Nanobody variants against a DUF4286 domain-containing protein

The target was a DUF4286 domain-containing protein from Xanthomonadaceae: MSVVYEVNLAVDREIAVEYRDWLIAHVQEMLTLPGFTGARLMETVPDQADAAETVFCTQYELVDQAALDEYLRVHSARMRADGLSRFGDRFRSSRRVLRDLDRY

The starting nanobody, numbered sequentially along its chain, was: EVQLLESGGGLVQPGGSLRLSCAASGFTISLYIMSWVRQAPGKGPEWVSAILPLSGKTDYADSVKGRFTISRDNSKNTLYLQMNSLRAEDTAVYYCAKGYSAGNIERLYRGQGTLVTVSS

This is the structural model for those sequences.
Amino acid sequence: MSVVYEVNLAVDREIAVEYRDWLIAHVQEMLTLPGFTGARLMETVPDQADAAETVFCTQYELVDQAALDEYLRVHSARMRADGLSRFGDRFRSSRRVLRDLDRY
Amino acid sequence: EVQLLESGGGLVQPGGSLRLSCAASGFTISLYIMSWVRQAPGKGPEWVSAILPLSGKTDYADSVKGRFTISRDNSKNTLYLQMNSLRAEDTAVYYCAKGYSAGNIERLYRGQGTLVTVSS
Repeated sequence: MSVVYEVNLAVDREIAVEYRDWLIAHVQEMLTLPGFTGARLMETVPDQADAAETVFCTQYELVDQAALDEYLRVHSARMRADGLSRFGDRFRSSRRVLRDLDRY
Repeated sequence: EVQLLESGGGLVQPGGSLRLSCAASGFTISLYIMSWVRQAPGKGPEWVSAILPLSGKTDYADSVKGRFTISRDNSKNTLYLQMNSLRAEDTAVYYCAKGYSAGNIERLYRGQGTLVTVSS
């Protein structure tokens, strides 16, 4: 049963363009990892035009929970370290795991 | 509009060399995995090589490893494939592709291709 690994990234507005370009490339490299079958990169629509943060949302599809568990165990520290080294404390992240109930 | 334009193909003798180029427009190649794919006459497409956007790591099919080198010039938005020690079995149409898919390379966006013929 496939799972979706969702990462939400609240990024200081001042670095949002640089972060987005990095994130596009980062998503491409994530997709080379075992069990990753696709991704969507999205931006949350802000409540106000001059919001202090830009919020990106990446949704990675994985073949099953075991593939996600392997990613978390073997690869996640390295993949997270790249963003941390580049951007430090200028972004905040949160994560959740989703399963499809149905598609329409 | 995304476009990929391959060039540099031709007729070459076994053991010879060619350098393929792929001019990209409509997107920045340094943000994406870029690949070379080839299709020999009467055969399905075969992935040849890829270069990763962040790490710059390269990977090659076993059949070309040690003979082919993928590279890019980000300032020209251009991808390259240096092919050395060419063999008759390297004869194919070579395509530059945006992205990578181990299981579904036919669905990658690719250019029109450039023909490489290796023949005595």

All structures and effects on binding were computed, not measured.

The first mutant carried L31G in CDR1 and S55R in CDR2. Binder L31 had rested against target D21, and S55 had shared a backbone hydrogen bond with target E29. Predicted binding was far weaker than for the starting design, which remained the running best. No reliable complex emerged. Glycine may have removed useful packing, or arginine may have crowded CDR2.

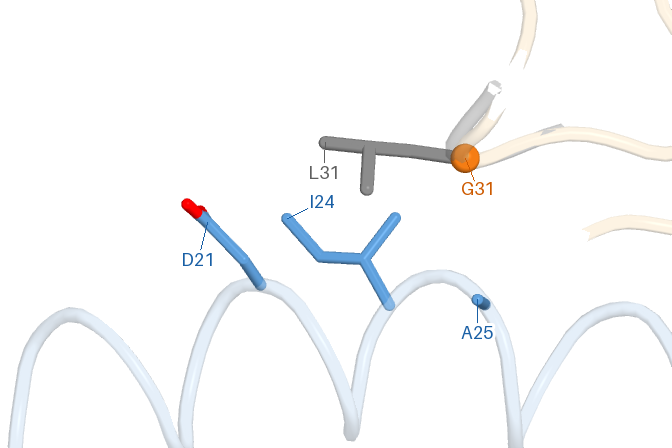
L31G overlaid on the earlier pose near target D21, I24 and A25, with the old side chain gray, the new one orange and target residues blue. In every panel, a dashed line is a polar contact in that particular model; the text counts only contacts that most of the models share.

The second mutant paired L31Y, at the contact with target D21, with L54H, replacing a CDR2 leucine that lay against target W22, A25, H26 and E29 and had a backbone hydrogen bond with E29. The calculation strongly disfavored it and could not place the binder with confidence. Polar histidine was plausibly a poor substitute for leucine on this partly nonpolar helical surface.

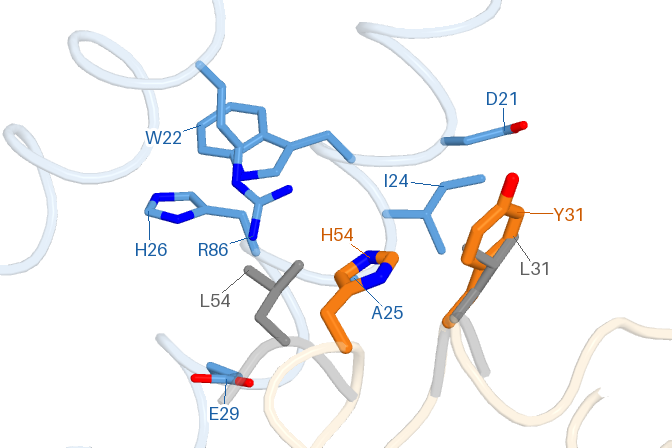
L54H and L31Y overlaid on the earlier pose, with target D21, W22, A25, H26 and E29.

L31V and L54Y replaced the same leucines, one beside target D21 and the other on the patch around target W22 and H26. Predicted binding was again much weaker, and the binder's position was uncertain. Tyrosine may have been too bulky for the patch, and the shorter, branched valine may also have fitted poorly.

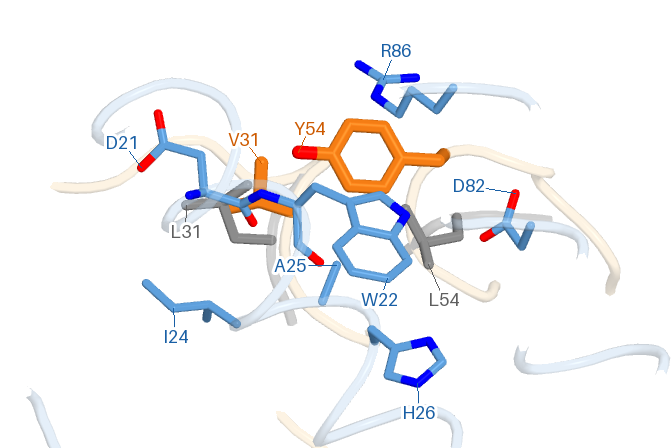
L54Y and L31V with target D21, W22, I24, A25 and H26.

Within CDR2, L52F changed a leucine touching target E29, while L54S changed the one spanning target W22 to E29. This mutant was heavily disfavored by the calculation and gave no trustworthy contacts. Serine offers little nonpolar surface, so lost packing was a likely cause, though the phenylalanine could have contributed.

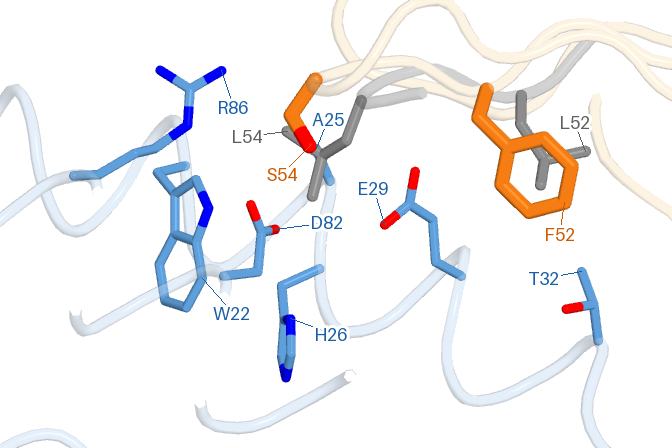
L54S and L52F with target W22, A25, H26, E29 and T32.

S55G altered the serine bonded to target E29, and K57R altered a CDR2 lysine with no lasting target contact. The result was far weaker predicted binding, with no dependable pose. Since K57R preserved the charge, a loop loosened by glycine seemed the likelier explanation.

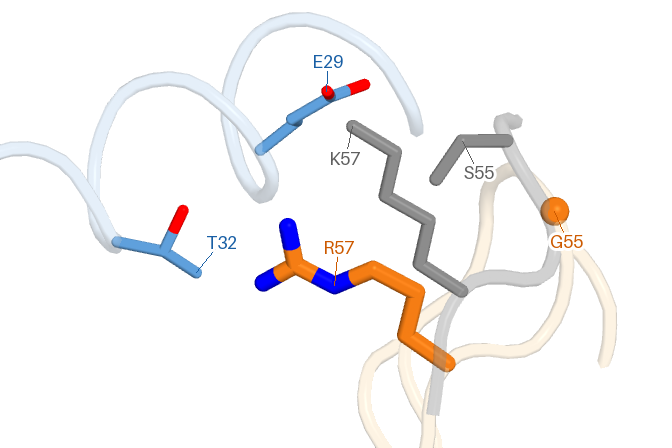
S55G and K57R with target E29 and T32.

Y32P replaced a CDR1 tyrosine lying against target I24 and Q28, and came with L54Y at the target's W22 patch. The calculation disfavored the pair by a wide margin and left the complex unresolved. Proline removes the aromatic ring and restricts the backbone, so both loops may have lost their fit.

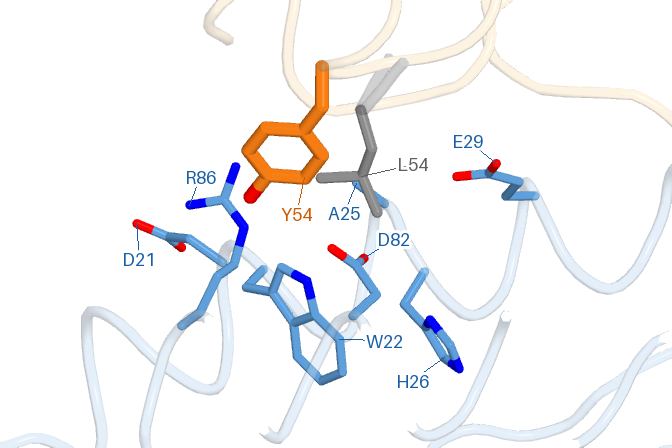
L54Y with target W22, A25, H26 and E29.

The next mutant combined L31R and S55P, at the residues meeting target D21 and E29, respectively. Its predicted binding was much weaker. Arginine could in principle have paired with D21, but there was no credible pose to show this, and proline may have distorted the backbone near E29.

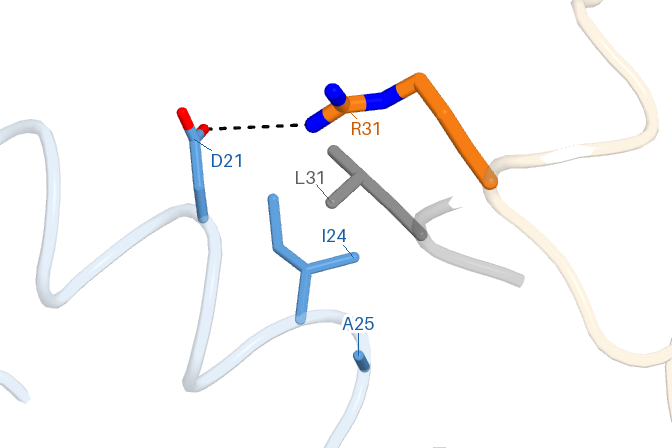
L31R with target D21, I24 and A25.

L52H and S55K both changed neighbors of target E29, the leucine having packed against it and the serine having hydrogen-bonded to it. They were strongly disfavored by the calculation, which settled on no clear binding mode. A positive charge near the glutamate apparently could not compensate for the altered shape of CDR2.

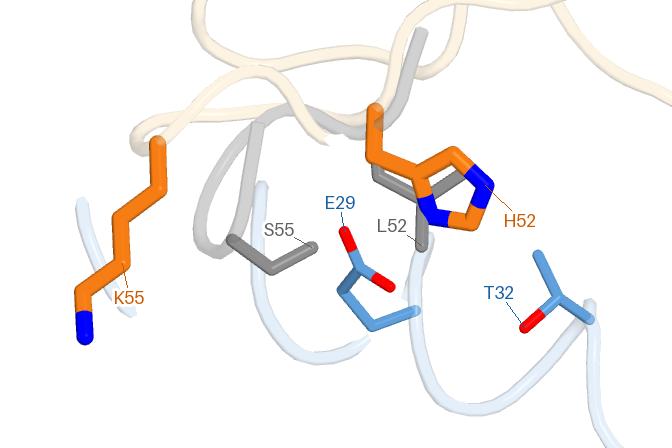
L52H and S55K with target E29 and T32.

L52R came with P53H, where the leucine had touched target E29 and the proline both A25 and E29. Predicted binding fell far below that of the running best, and no contacts could be assigned reliably. The proline may have held the loop in shape, and larger polar residues may not have fitted so close to the helix.

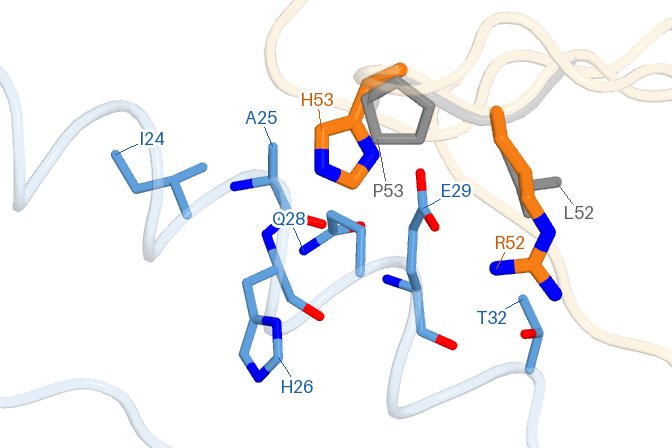
P53H and L52R overlaid on the earlier pose, with target A25, Q28, E29 and T32.

L31R, at the contact with target D21, was then paired with Y100F, at a CDR3 tyrosine that had no consistent target partner. Predicted binding was far weaker, so the starting design remained the running best. The pose was again uncertain. Losing the leucine was a plausible cause, although a role for the tyrosine hydroxyl could not be excluded.

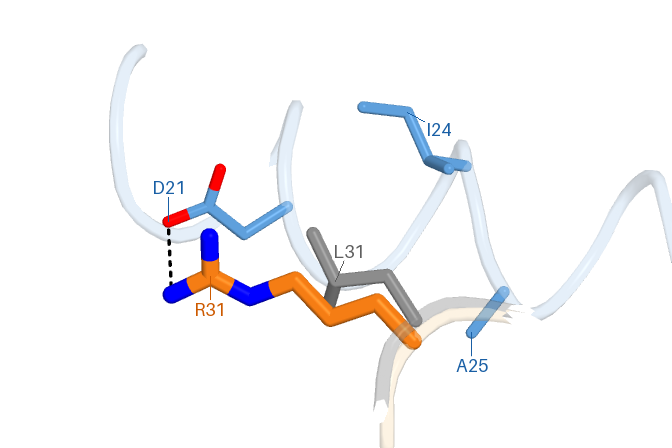
L31R beside target D21, I24 and A25.

I29F in CDR1 and N104Q in CDR3 replaced residues that made no sustained contact with the target. Predicted binding was stronger, and this mutant became the running best. Neither new residue engaged the target, but binder L31 now also packed against target I24. Phenylalanine commonly anchors CDR1 in the nanobody core at this position and may have settled the loop, though the replacements were not tested separately.

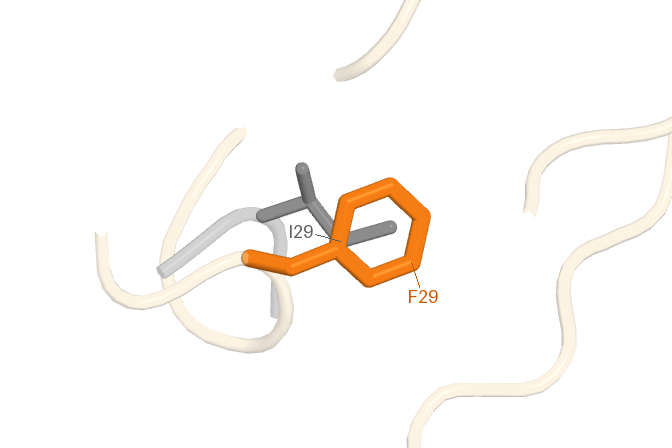
I29F, with no target residue close enough to be drawn.

On that background, S30R in CDR1 and G103K in CDR3 changed other positions without a regular target partner. The calculation favored the mutant, and both replacements were carried forward. R30 formed a salt bridge with target D21, while K103 had no persistent contact. Charge pairing with the aspartate was the most evident explanation, but the lysine may have helped too.

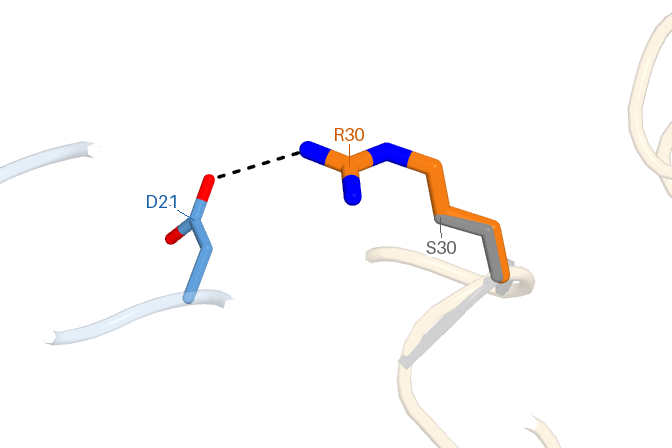
S30R with target D21.

Y32F removed the hydroxyl from the ring against target I24 and Q28, and L52F enlarged a leucine that by now touched target T32 as well as E29. Predicted binding was weaker than for the running best. F32 kept its packing, F52 touched only E29, and binder Y100 reached T32. However, binder P53 lost target E29, and L54 lost both target H26 and its backbone bond with E29. The larger ring at 52 may have nudged CDR2 away from the helix.

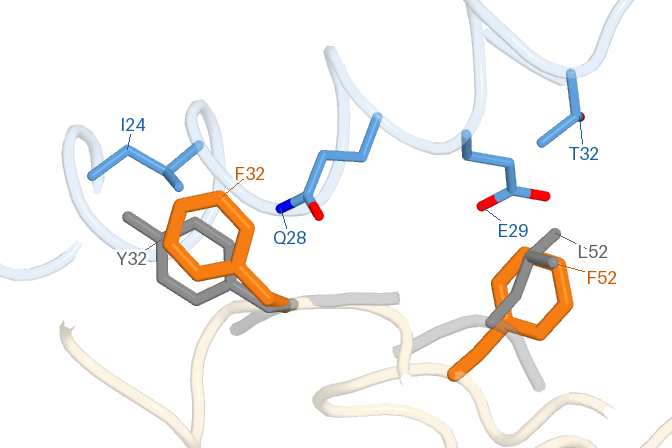
Y32F and L52F with target I24, Q28, E29 and T32.

L31D joined L52F in the following mutant. Binder L31 had packed against target D21 and I24 and made a backbone hydrogen bond with Q28, while L52 had met target E29 and T32. The calculation strongly disfavored this pair and found no convincing pose. Because the previous mutant had stayed in place with L52F, suspicion fell on the aspartate, which would lose nonpolar packing and could repel D21.

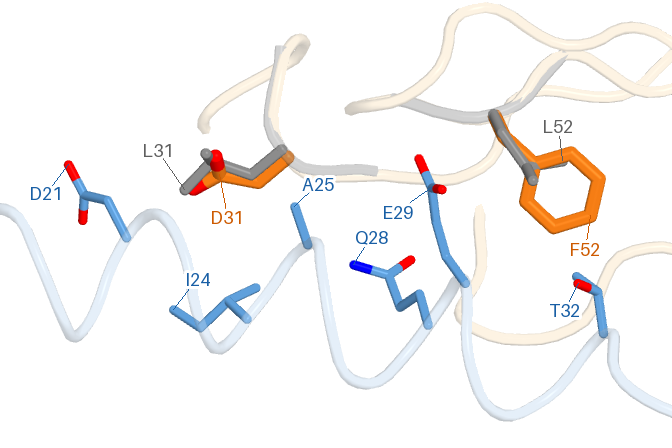
L31D and L52F overlaid on the earlier pose, with target D21, I24, Q28, E29 and T32.

K57R in CDR2 and S101G in CDR3 replaced residues that had no stable hold on the target. Predicted binding became much stronger, making this the running best. R57 hydrogen-bonded to target T32, and binder Y100 packed against the same threonine. G101 had no lasting contact, but binder K103 gained hydrogen bonds to the backbone of target L31 and L33. Arginine's reach and a CDR3 made more pliable by glycine may both have helped. The result also pointed to S55G as the likelier problem in the earlier K57R mutant, although the background had changed.

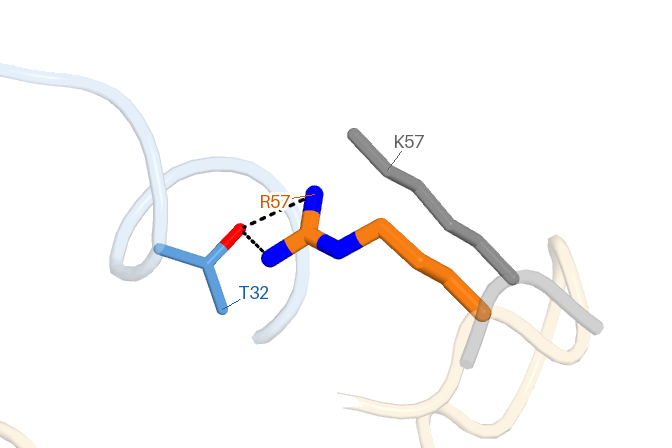
K57R with target T32.

L52F and L54S were then retried on this running best, where L52 touched target E29 and T32, and L54 covered target W22, A25, H26 and E29. The pair was sharply disfavored by the calculation. F52 retained its contacts, but S54 no longer engaged the target. Binder P53 also lost A25 and E29, and S55 lost its backbone bond with E29. This suggested that L54 anchored the surrounding loop to the helix.

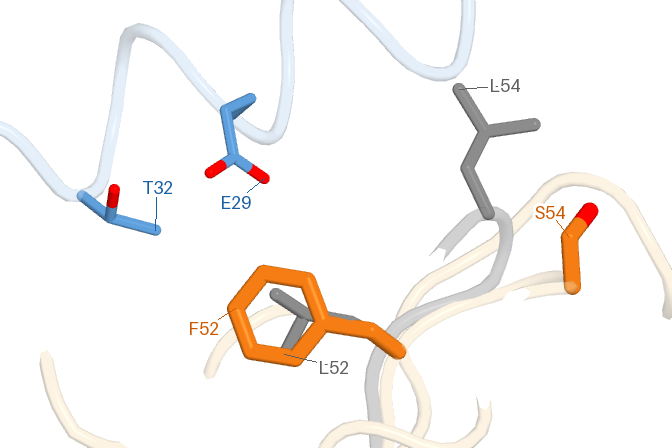
L54S and L52F with target E29 and T32, the old binder overlaid on the new pose.

L31I and Y32G changed adjacent CDR1 residues, the leucine contacting target D21, I24 and Q28 and the tyrosine lying on I24 and Q28. Much weaker predicted binding followed. I31 preserved the leucine's packing and backbone bond, whereas G32 only grazed Q28. Loss of the ring, perhaps with added loop flexibility, was the more likely cause.

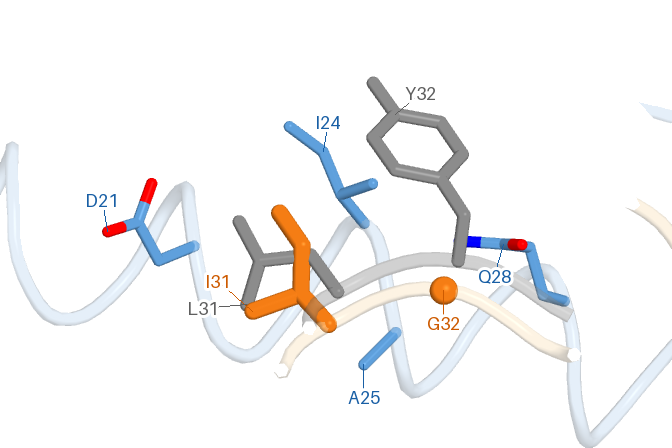
L31I and Y32G with target D21, I24, A25 and Q28.

I33S replaced a CDR1 isoleucine that had both packing and a backbone hydrogen bond with target Q28. Alongside it, K103R replaced the lysine bonded to the backbone of target L31, L33 and F36. The calculation strongly disfavored the mutant. S33 still touched Q28 but lacked the bond, and R103 bonded only to F36. Binder L31 lost its bond with Q28, Y32 lost its packing there, and P53 shifted from target E29 to Q28. Isoleucine may have braced CDR1, and arginine's broad, flat tip may have suited the backbone site less well than lysine's compact amine.

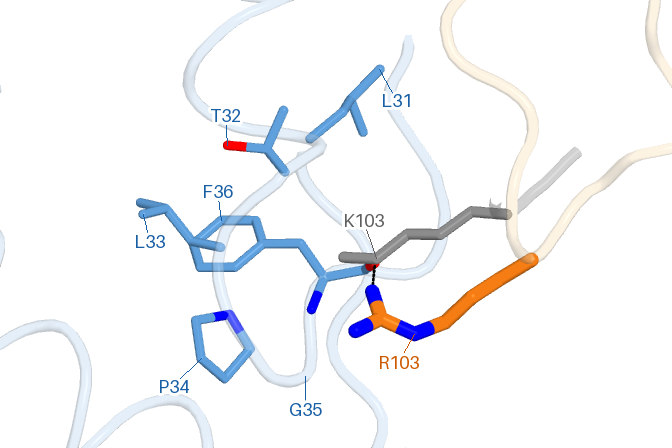
K103R with target L31, T32, L33, P34, G35 and F36.

Y32F, at the ring against target I24 and Q28, was combined with K103L, at the lysine bonded to the target backbone. Predicted binding was weaker, and the running best was retained. F32 kept its contacts, while L103 packed against target L31 and T37 without the hydrogen bonds. Nonpolar contact probably made up only partly for those bonds, though the missing tyrosine hydroxyl could also have mattered.

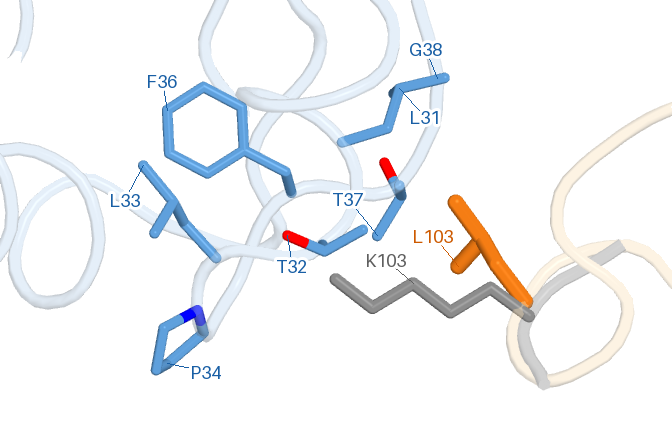
K103L with target L31, L33, F36 and T37.

The best design overall carried I29F, S30R, K57R, S101G, G103K and N104Q. Its modelled interface was confident, and its predicted binding was far stronger than that of the start.

Its sequence was: EVQLLESGGGLVQPGGSLRLSCAASGFTFRLYIMSWVRQAPGKGPEWVSAILPLSGRTDYADSVKGRFTISRDNSKNTLYLQMNSLRAEDTAVYYCAKGYGAKQIERLYRGQGTLVTVSS

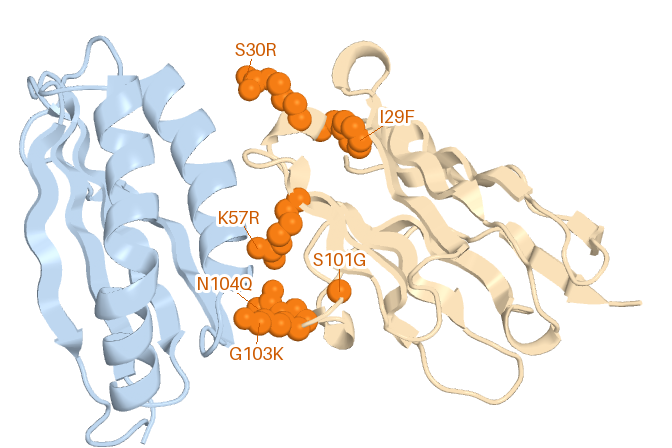
The whole final complex, with the target pale blue, the binder pale orange and side chains that differ from the start as orange spheres.

Taken together, the predictions favored close, largely nonpolar packing along the target's helical surface from D21 to T32. In CDR2, this meant a leucine at 54 against target W22, A25, H26 and E29, supported by L52, P53 and a small serine at 55 that hydrogen-bonded to E29. In CDR1, it meant aliphatic residues at 31 and 33 and a tyrosine at 32, covering target D21, I24 and Q28 and keeping the backbone bonds with Q28.

Around that core, the calculation favored long basic side chains with specific partners: R30 for target D21, R57 for target T32, and K103 for the backbone of target L31, L33 and F36. Binder Y100 added packing on T32, while F29, G101 and Q104 may have helped through loop shape.

Disfavored mutants included those with polar or aromatic residues at binder positions 52 and 54, glycine or charged residues at 31, no aromatic ring at 32, or replacements of I33, P53, S55 or K103. Because every mutant carried a pair of replacements, these preferences for individual positions remained inferences.